Q: What surface of the target does the binder cover?

A: The target is an SRCR domain of human scavenger receptor cysteine-rich type 1 protein M160. The 93-residue minibinder lays its first and third helices across strands bearing aromatic and methionine side chains, and over neighbouring loops with several acidic residues.

Q: Here is the target sequence: LRLVNGDGPCSGTVEVKFQGQWGTVCDDGWNTTASTVVCKQLGCPFSFAMFRFGQAVTRHGKIWLDDVSCYGNESALWECQHREWGSHNCYHGEDVGVNCY

And here is the starting design: GFNLHMNIKAMSPDQLIAEGQKLLERVVESLAAGLELSIDEAREIVDTFRENAAYLARLMEKNKGKRRLVKRLDFQRQDYLVVADFVERRFLQ

The two are predicted to dock like this:
Amino acid sequence: LRLVNGDGPCSGTVEVKFQGQWGTVCDDGWNTTASTVVCKQLGCPFSFAMFRFGQAVTRHGKIWLDDVSCYGNESALWECQHREWGSHNCYHGEDVGVNCY
Amino acid sequence: GFNLHMNIKAMSPDQLIAEGQKLLERVVESLAAGLELSIDEAREIVDTFRENAAYLARLMEKNKGKRRLVKRLDFQRQDYLVVADFVERRFLQ
Repeated sequence: LRLVNGDGPCSGTVEVKFQGQWGTVCDDGWNTTASTVVCKQLGCPFSFAMFRFGQAVTRHGKIWLDDVSCYGNESALWECQHREWGSHNCYHGEDVGVNCY
Repeated sequence: GFNLHMNIKAMSPDQLIAEGQKLLERVVESLAAGLELSIDEAREIVDTFRENAAYLARLMEKNKGKRRLVKRLDFQRQDYLVVADFVERRFLQ
């Protein structure tokens, strides 16, 4: 798990590594509970896990997770409920971003 | 205190989201750094942010056919409510 293209290690687009490849997470079904799991897993501040809105996107690469649903106590993002790895109906304009505070 | 003023009626939905993100960031960074609020300051934030969230909900209904826009409005609405709830619990209860 990492945050990329942000203002530091606790800000940016959410990426997960699967089968040796980094890929993004689609924002379908995403809420602040899932953002909090991301911030906690990274050892970032998590008092406020805010949405980070992206710019117009020309990104390439995998989208690994979609329809992520967390209870809030998960130690890793992929322990939340989600579709099969790589299964999605998304494009990179829907990549989720998070700012941790 | 914070300058919470936004001329929301003069903004497009995209402008409203961008300016709302700037406003949320200013408030959240200060709170995370340990800023203490007077009761009046806390009340102003709670009322403003809940009013902003309610306006975003109305825009979601108005723009129901624009799936991507509605999702972005909903994300920002959630951010406003999270901060308002925190401020109320921390400073007003």

How are mutations judged?

A: Every structure and outcome here is computed rather than measured. Each design is made from the best one so far, called the reference, and compared with it.

Q: After V82A, does the binder bind more or less avidly?

A: Less avidly, the prediction suggests. Binder Val82, in helix 3, rests against target Thr32. Alanine makes no lasting contact, probably because it is too short to reach, so valine stays.

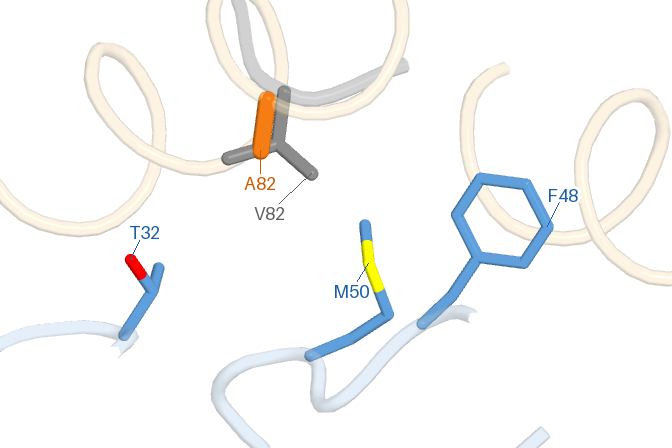
V82A is shown near target Thr32, Phe48 and Met50, with the old side chain gray, the new one orange and target residues blue. In every panel, a dashed line is a polar contact in that particular model; the text goes by what most predictions agree on, which may be fewer bonds.

Q: Up, down or flat: binding after Q78E?

A: Flat, as modelled. Binder Gln78, in helix 3, touches target Asn31 and Phe51 and hydrogen-bonds to the backbone of Thr32. Glutamate keeps the Asn31 contact and the backbone bond, trading Phe51 for further contact with Thr32. The exchange seems even, and the reference is unchanged.

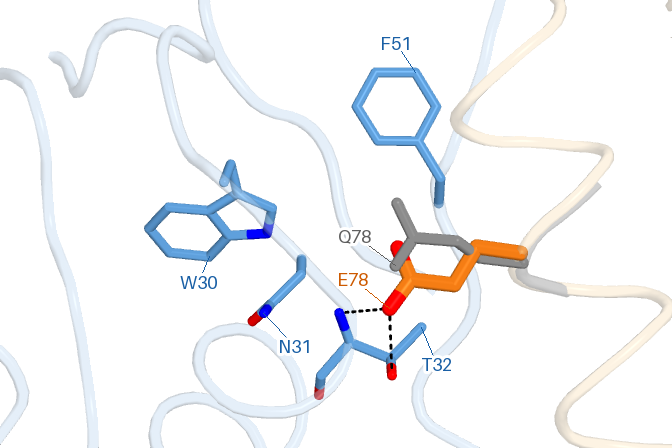
Q78E is shown with target Asn31, Thr32 and Phe51.

Q: What is the verdict on V83M: tighter, looser or the same?

A: Looser, by prediction. Binder Val83, in helix 3, sits against target Phe48 and Met50, whereas methionine meets only Phe48. Helix 1 also loses contacts with target Phe48 and Tyr101, so the longer side chain may disturb how the helices sit. Valine is kept.

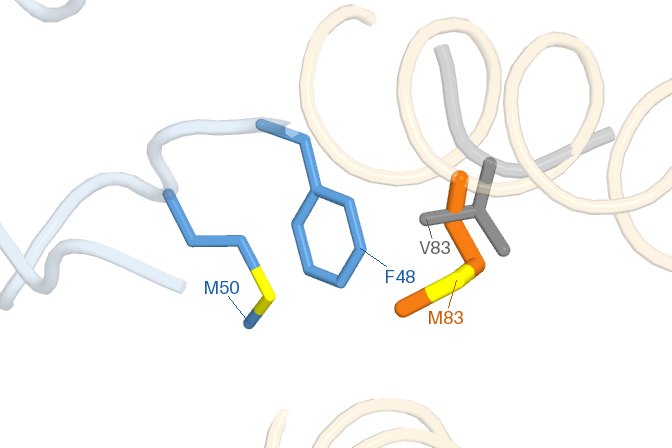
V83M is shown beside target Phe48 and Met50.

Q: Which way does affinity move with D79M?

A: Sharply downward in the prediction. Binder Asp79, in helix 3, lies against target Met50 and Phe51 and hydrogen-bonds to the Phe51 backbone. Methionine touches target Thr32 and Met50 but lacks that bond, and binder Gln78 loses its backbone bond too. The site appears to need a polar partner, and the mutation is dropped.

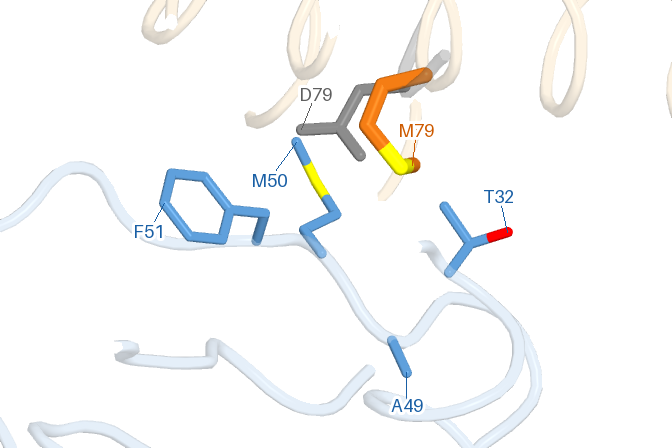
D79M is shown with target Thr32, Met50 and Phe51.

Q: True or false: the V82S design and the reference bind about equally?

A: False; it is predicted to bind worse, so valine remains. Like alanine, serine gives up the contact with target Thr32. Since a polar and a nonpolar small residue both fall short, the missing bulk is the likely cause.

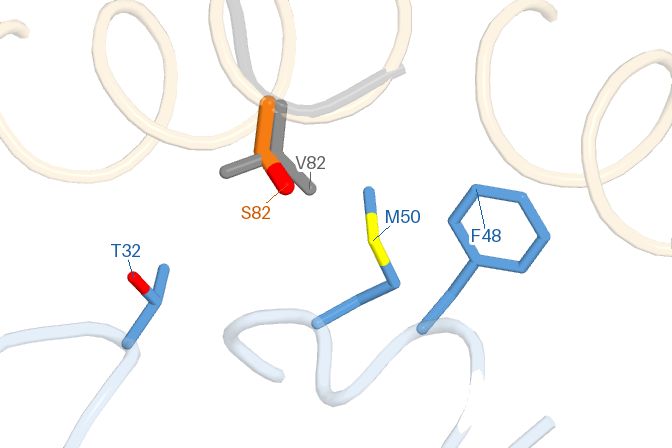
V82S is shown near target Thr32, Phe48 and Met50.

Q: Does F75K make the binder hold on more or less avidly?

A: Far less avidly, according to the model. Binder Phe75, in helix 3, nestles among target Asp27, Trp30, Phe51 and Phe53. Lysine keeps the first three and bonds to the Asp27 backbone, but both it and binder Gln76 lose touch with target Phe53. Binder Gln78 also loses its backbone bond. These losses may explain the drop, and the starting design remains the reference.

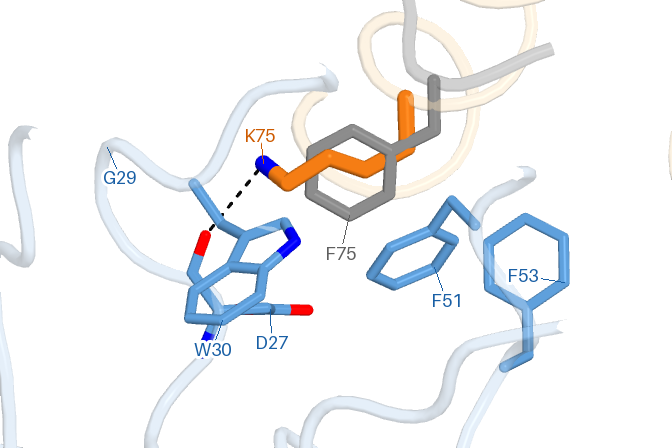
F75K is shown among target Asp27, Trp30, Phe51 and Phe53.

Q: Is binding up, down or flat after D79W?

A: Predicted binding is down, by a lot. Tryptophan spreads over target Thr32, Phe48, Ala49 and Met50 but makes no bond to the Phe51 backbone, and binder Phe75 parts from target Phe53. As with methionine, nonpolar surface seems a poor substitute for that hydrogen bond. The design is set aside.

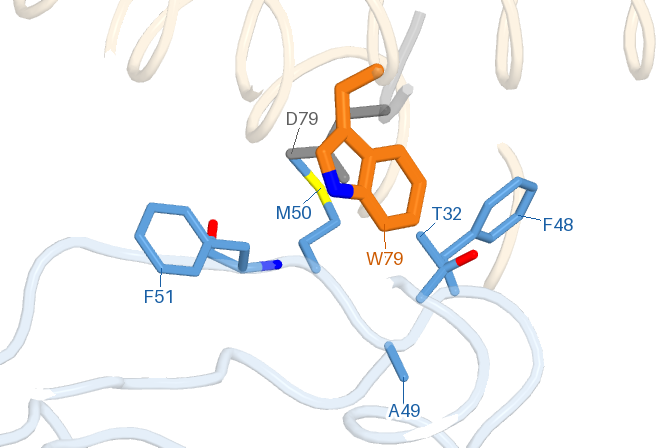
D79W is shown with target Thr32, Phe48, Ala49, Met50 and Phe51.

Q: Tighter, looser or the same with D79N?

A: Tighter, as computed, and this becomes the reference. Asparagine preserves the contacts with target Met50 and Phe51, including the backbone bond. Further along, binder Val82 and Phe86 pick up target Phe48 and Ser47, respectively. Plausibly a neutral amide is easier to bury than aspartate's charge, and it can donate hydrogen bonds as well as accept them.

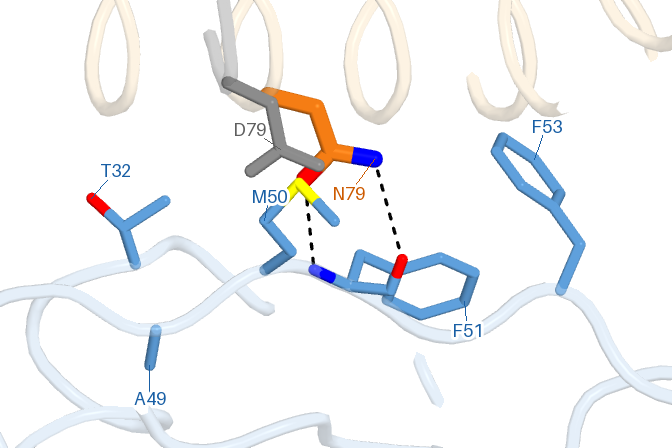
D79N is shown beside target Met50 and Phe51.

Q: With D79N carried forward, where does Q76V take the affinity?

A: Downward, the model says. Both glutamine and valine at this helix 3 position touch target Phe53, but with valine, neighbouring binder Phe75 loses that ring. Valine branches close to the backbone and suits helices less well, so it may shift the local packing. Glutamine stays.

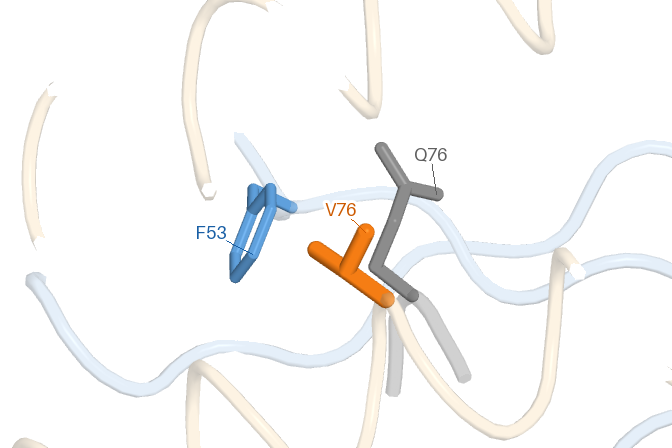
Q76V is shown next to target Phe53.

Q: Suppose I claim that R67I binds about as well as the reference. True or false?

A: True, as predicted. Binder Arg67, in helix 3, forms salt bridges with target Asp28 and Glu94, while isoleucine has no persistent partner. Those bridges appear dispensable, perhaps because binder Lys71 pairs with the same acids. The mutation is not carried forward.

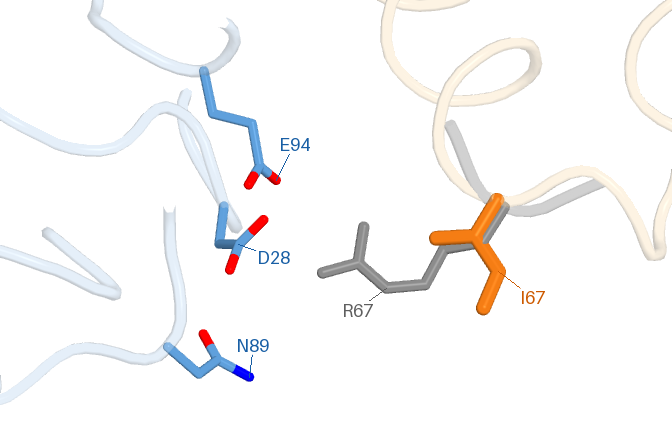
R67I is shown with target Asp28 and Glu94.

Q: More or less avid binding after Q21W?

A: Apparently neither; modelled binding looks unchanged. Binder Gln21, in helix 1, only grazes target Phe53, whereas tryptophan covers Met50, Phe51, Arg52 and Phe53. The contacts do not explain why this broader footprint brings no gain. The reference stands.

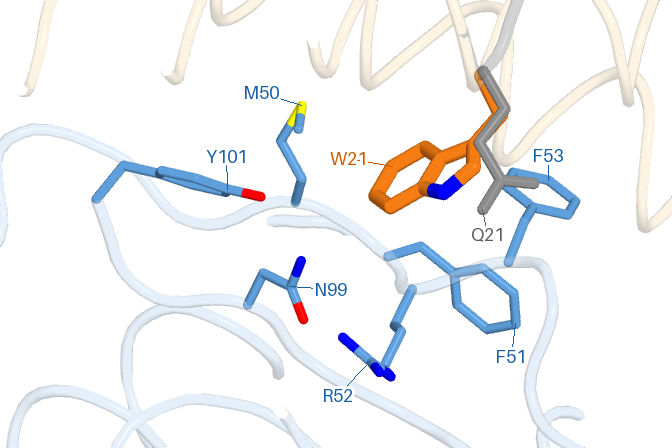
Q21W is shown with target Met50, Phe51, Arg52 and Phe53.

Q: And R72F: up, down or flat?

A: Flat in the prediction. Binder Arg72, in helix 3, leans on target Phe53, and phenylalanine does likewise. Either side chain can offer a flat face to an aromatic ring, which may make them interchangeable here. Arginine is retained.

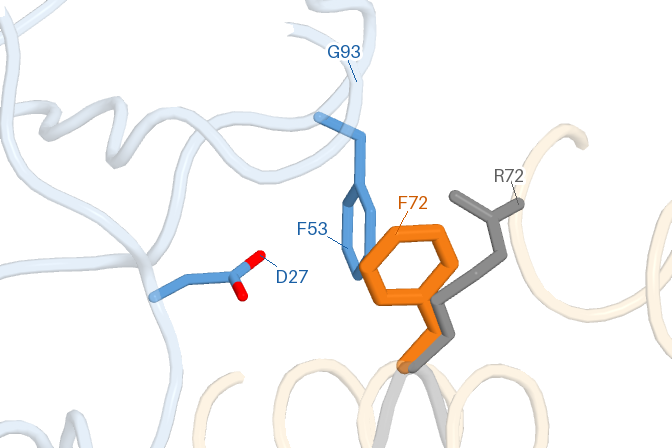
R72F is shown near target Asp27, Phe53 and Gly93.

Q: Does Q78T give tighter, looser or the same binding?

A: Looser is the expectation, so glutamine stays. Threonine only brushes target Thr32, losing the bond to its backbone and the contact with Asn31. Glutamine and glutamate both make those interactions, which suggests that reach matters more than charge here.

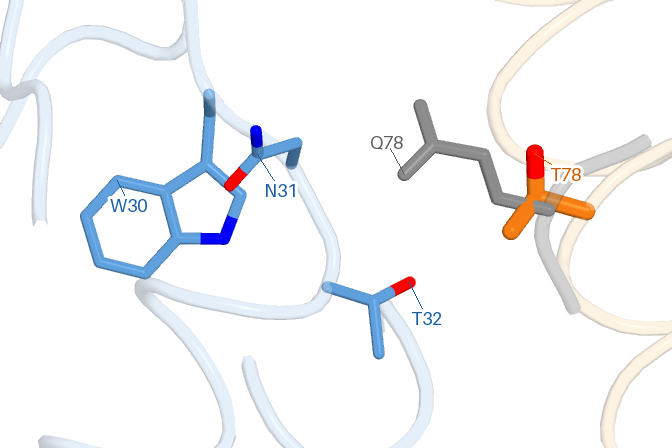
Q78T is shown with target Trp30, Asn31 and Thr32.

Q: In which direction does affinity move with F75K, this time alongside D79N?

A: Slightly upward, by prediction, making F75K/D79N the reference. Lysine now keeps all of phenylalanine's partners, target Asp27, Trp30, Phe51 and Phe53, and adds hydrogen bonds to the backbones of Asp27 and Trp30. The same mutation fares far worse with binder Asp79, so its effect depends on position 79, one helical turn away. Aspartate might draw the lysine out of place, while asparagine leaves it free to lie along the target's rings.

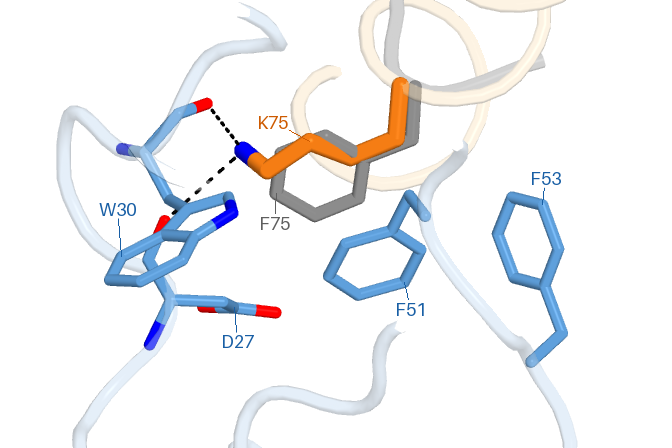
F75K is shown with target Asp27, Trp30, Phe51 and Phe53.

Q: True or false: adding V28A leaves binding about equal?

A: False; predicted binding is better, and V28A joins the reference. Binder Val28, in helix 1, touches target Phe48, Met50 and Tyr101. Alanine keeps Phe48 and Tyr101, while binder Glu25 gains a salt bridge with target Arg52 and a hydrogen bond to target Asn99. The smaller side chain may let helix 1 settle more favorably.

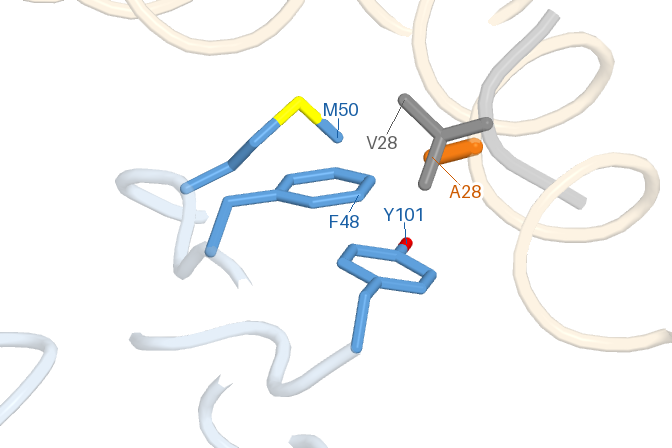
V28A is shown beside target Phe48, Met50 and Tyr101.

Q: After K75H, does it bind more or less avidly?

A: Neither, it seems; computed binding is about the same, and lysine stays. Histidine touches the same target residues, with a hydrogen bond to Asp27 replacing lysine's backbone bonds. Either residue appears able to combine ring packing with a polar contact.

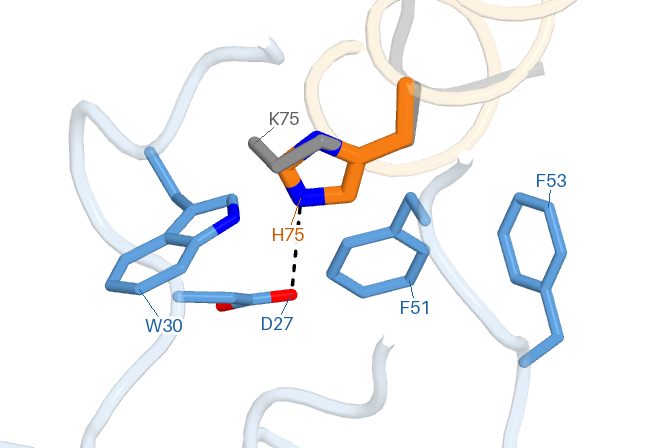
K75H is shown among target Asp27, Trp30, Phe51 and Phe53.

Q: Which design is best overall?

A: V28A/F75K/D79N, which is predicted to bind far better than the start and has a confidently modelled interface. Its sequence is: GFNLHMNIKAMSPDQLIAEGQKLLERVAESLAAGLELSIDEAREIVDTFRENAAYLARLMEKNKGKRRLVKRLDKQRQNYLVVADFVERRFLQ

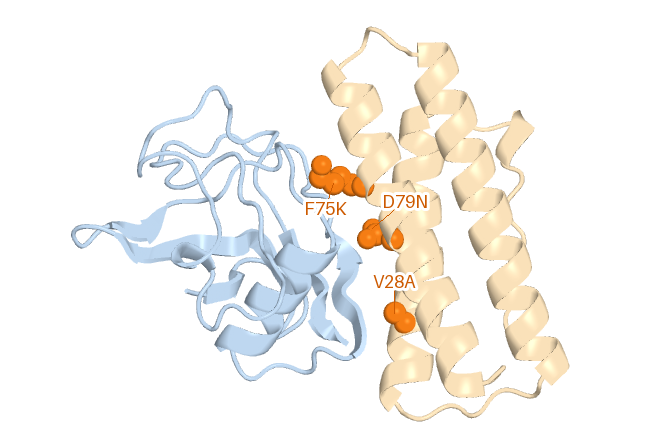
The whole final complex is shown with the target pale blue, the binder pale orange and the side chains changed by V28A/F75K/D79N as orange spheres.

Q: So what does this target want from a binder?

A: The predictions favor an interface carried mainly by helix 3. Binder position 79 does best with a small, neutral, polar side chain, asparagine, bonded to the backbone of target Phe51. With that in place, position 75 suits lysine or histidine, lying against the target's aromatic rings and bonding to its Asp27. Position 78 needs the reach of glutamine or glutamate, 76 prefers glutamine to valine, and 82 and 83 favor valine. On helix 1, alanine is preferred at 28, while the changes at binder positions 21, 67 and 72 make little difference.

The predictions argue against bulky nonpolar residues at 79, shorter side chains at 78 or 82, methionine at 83, and lysine at 75 while 79 is still aspartate.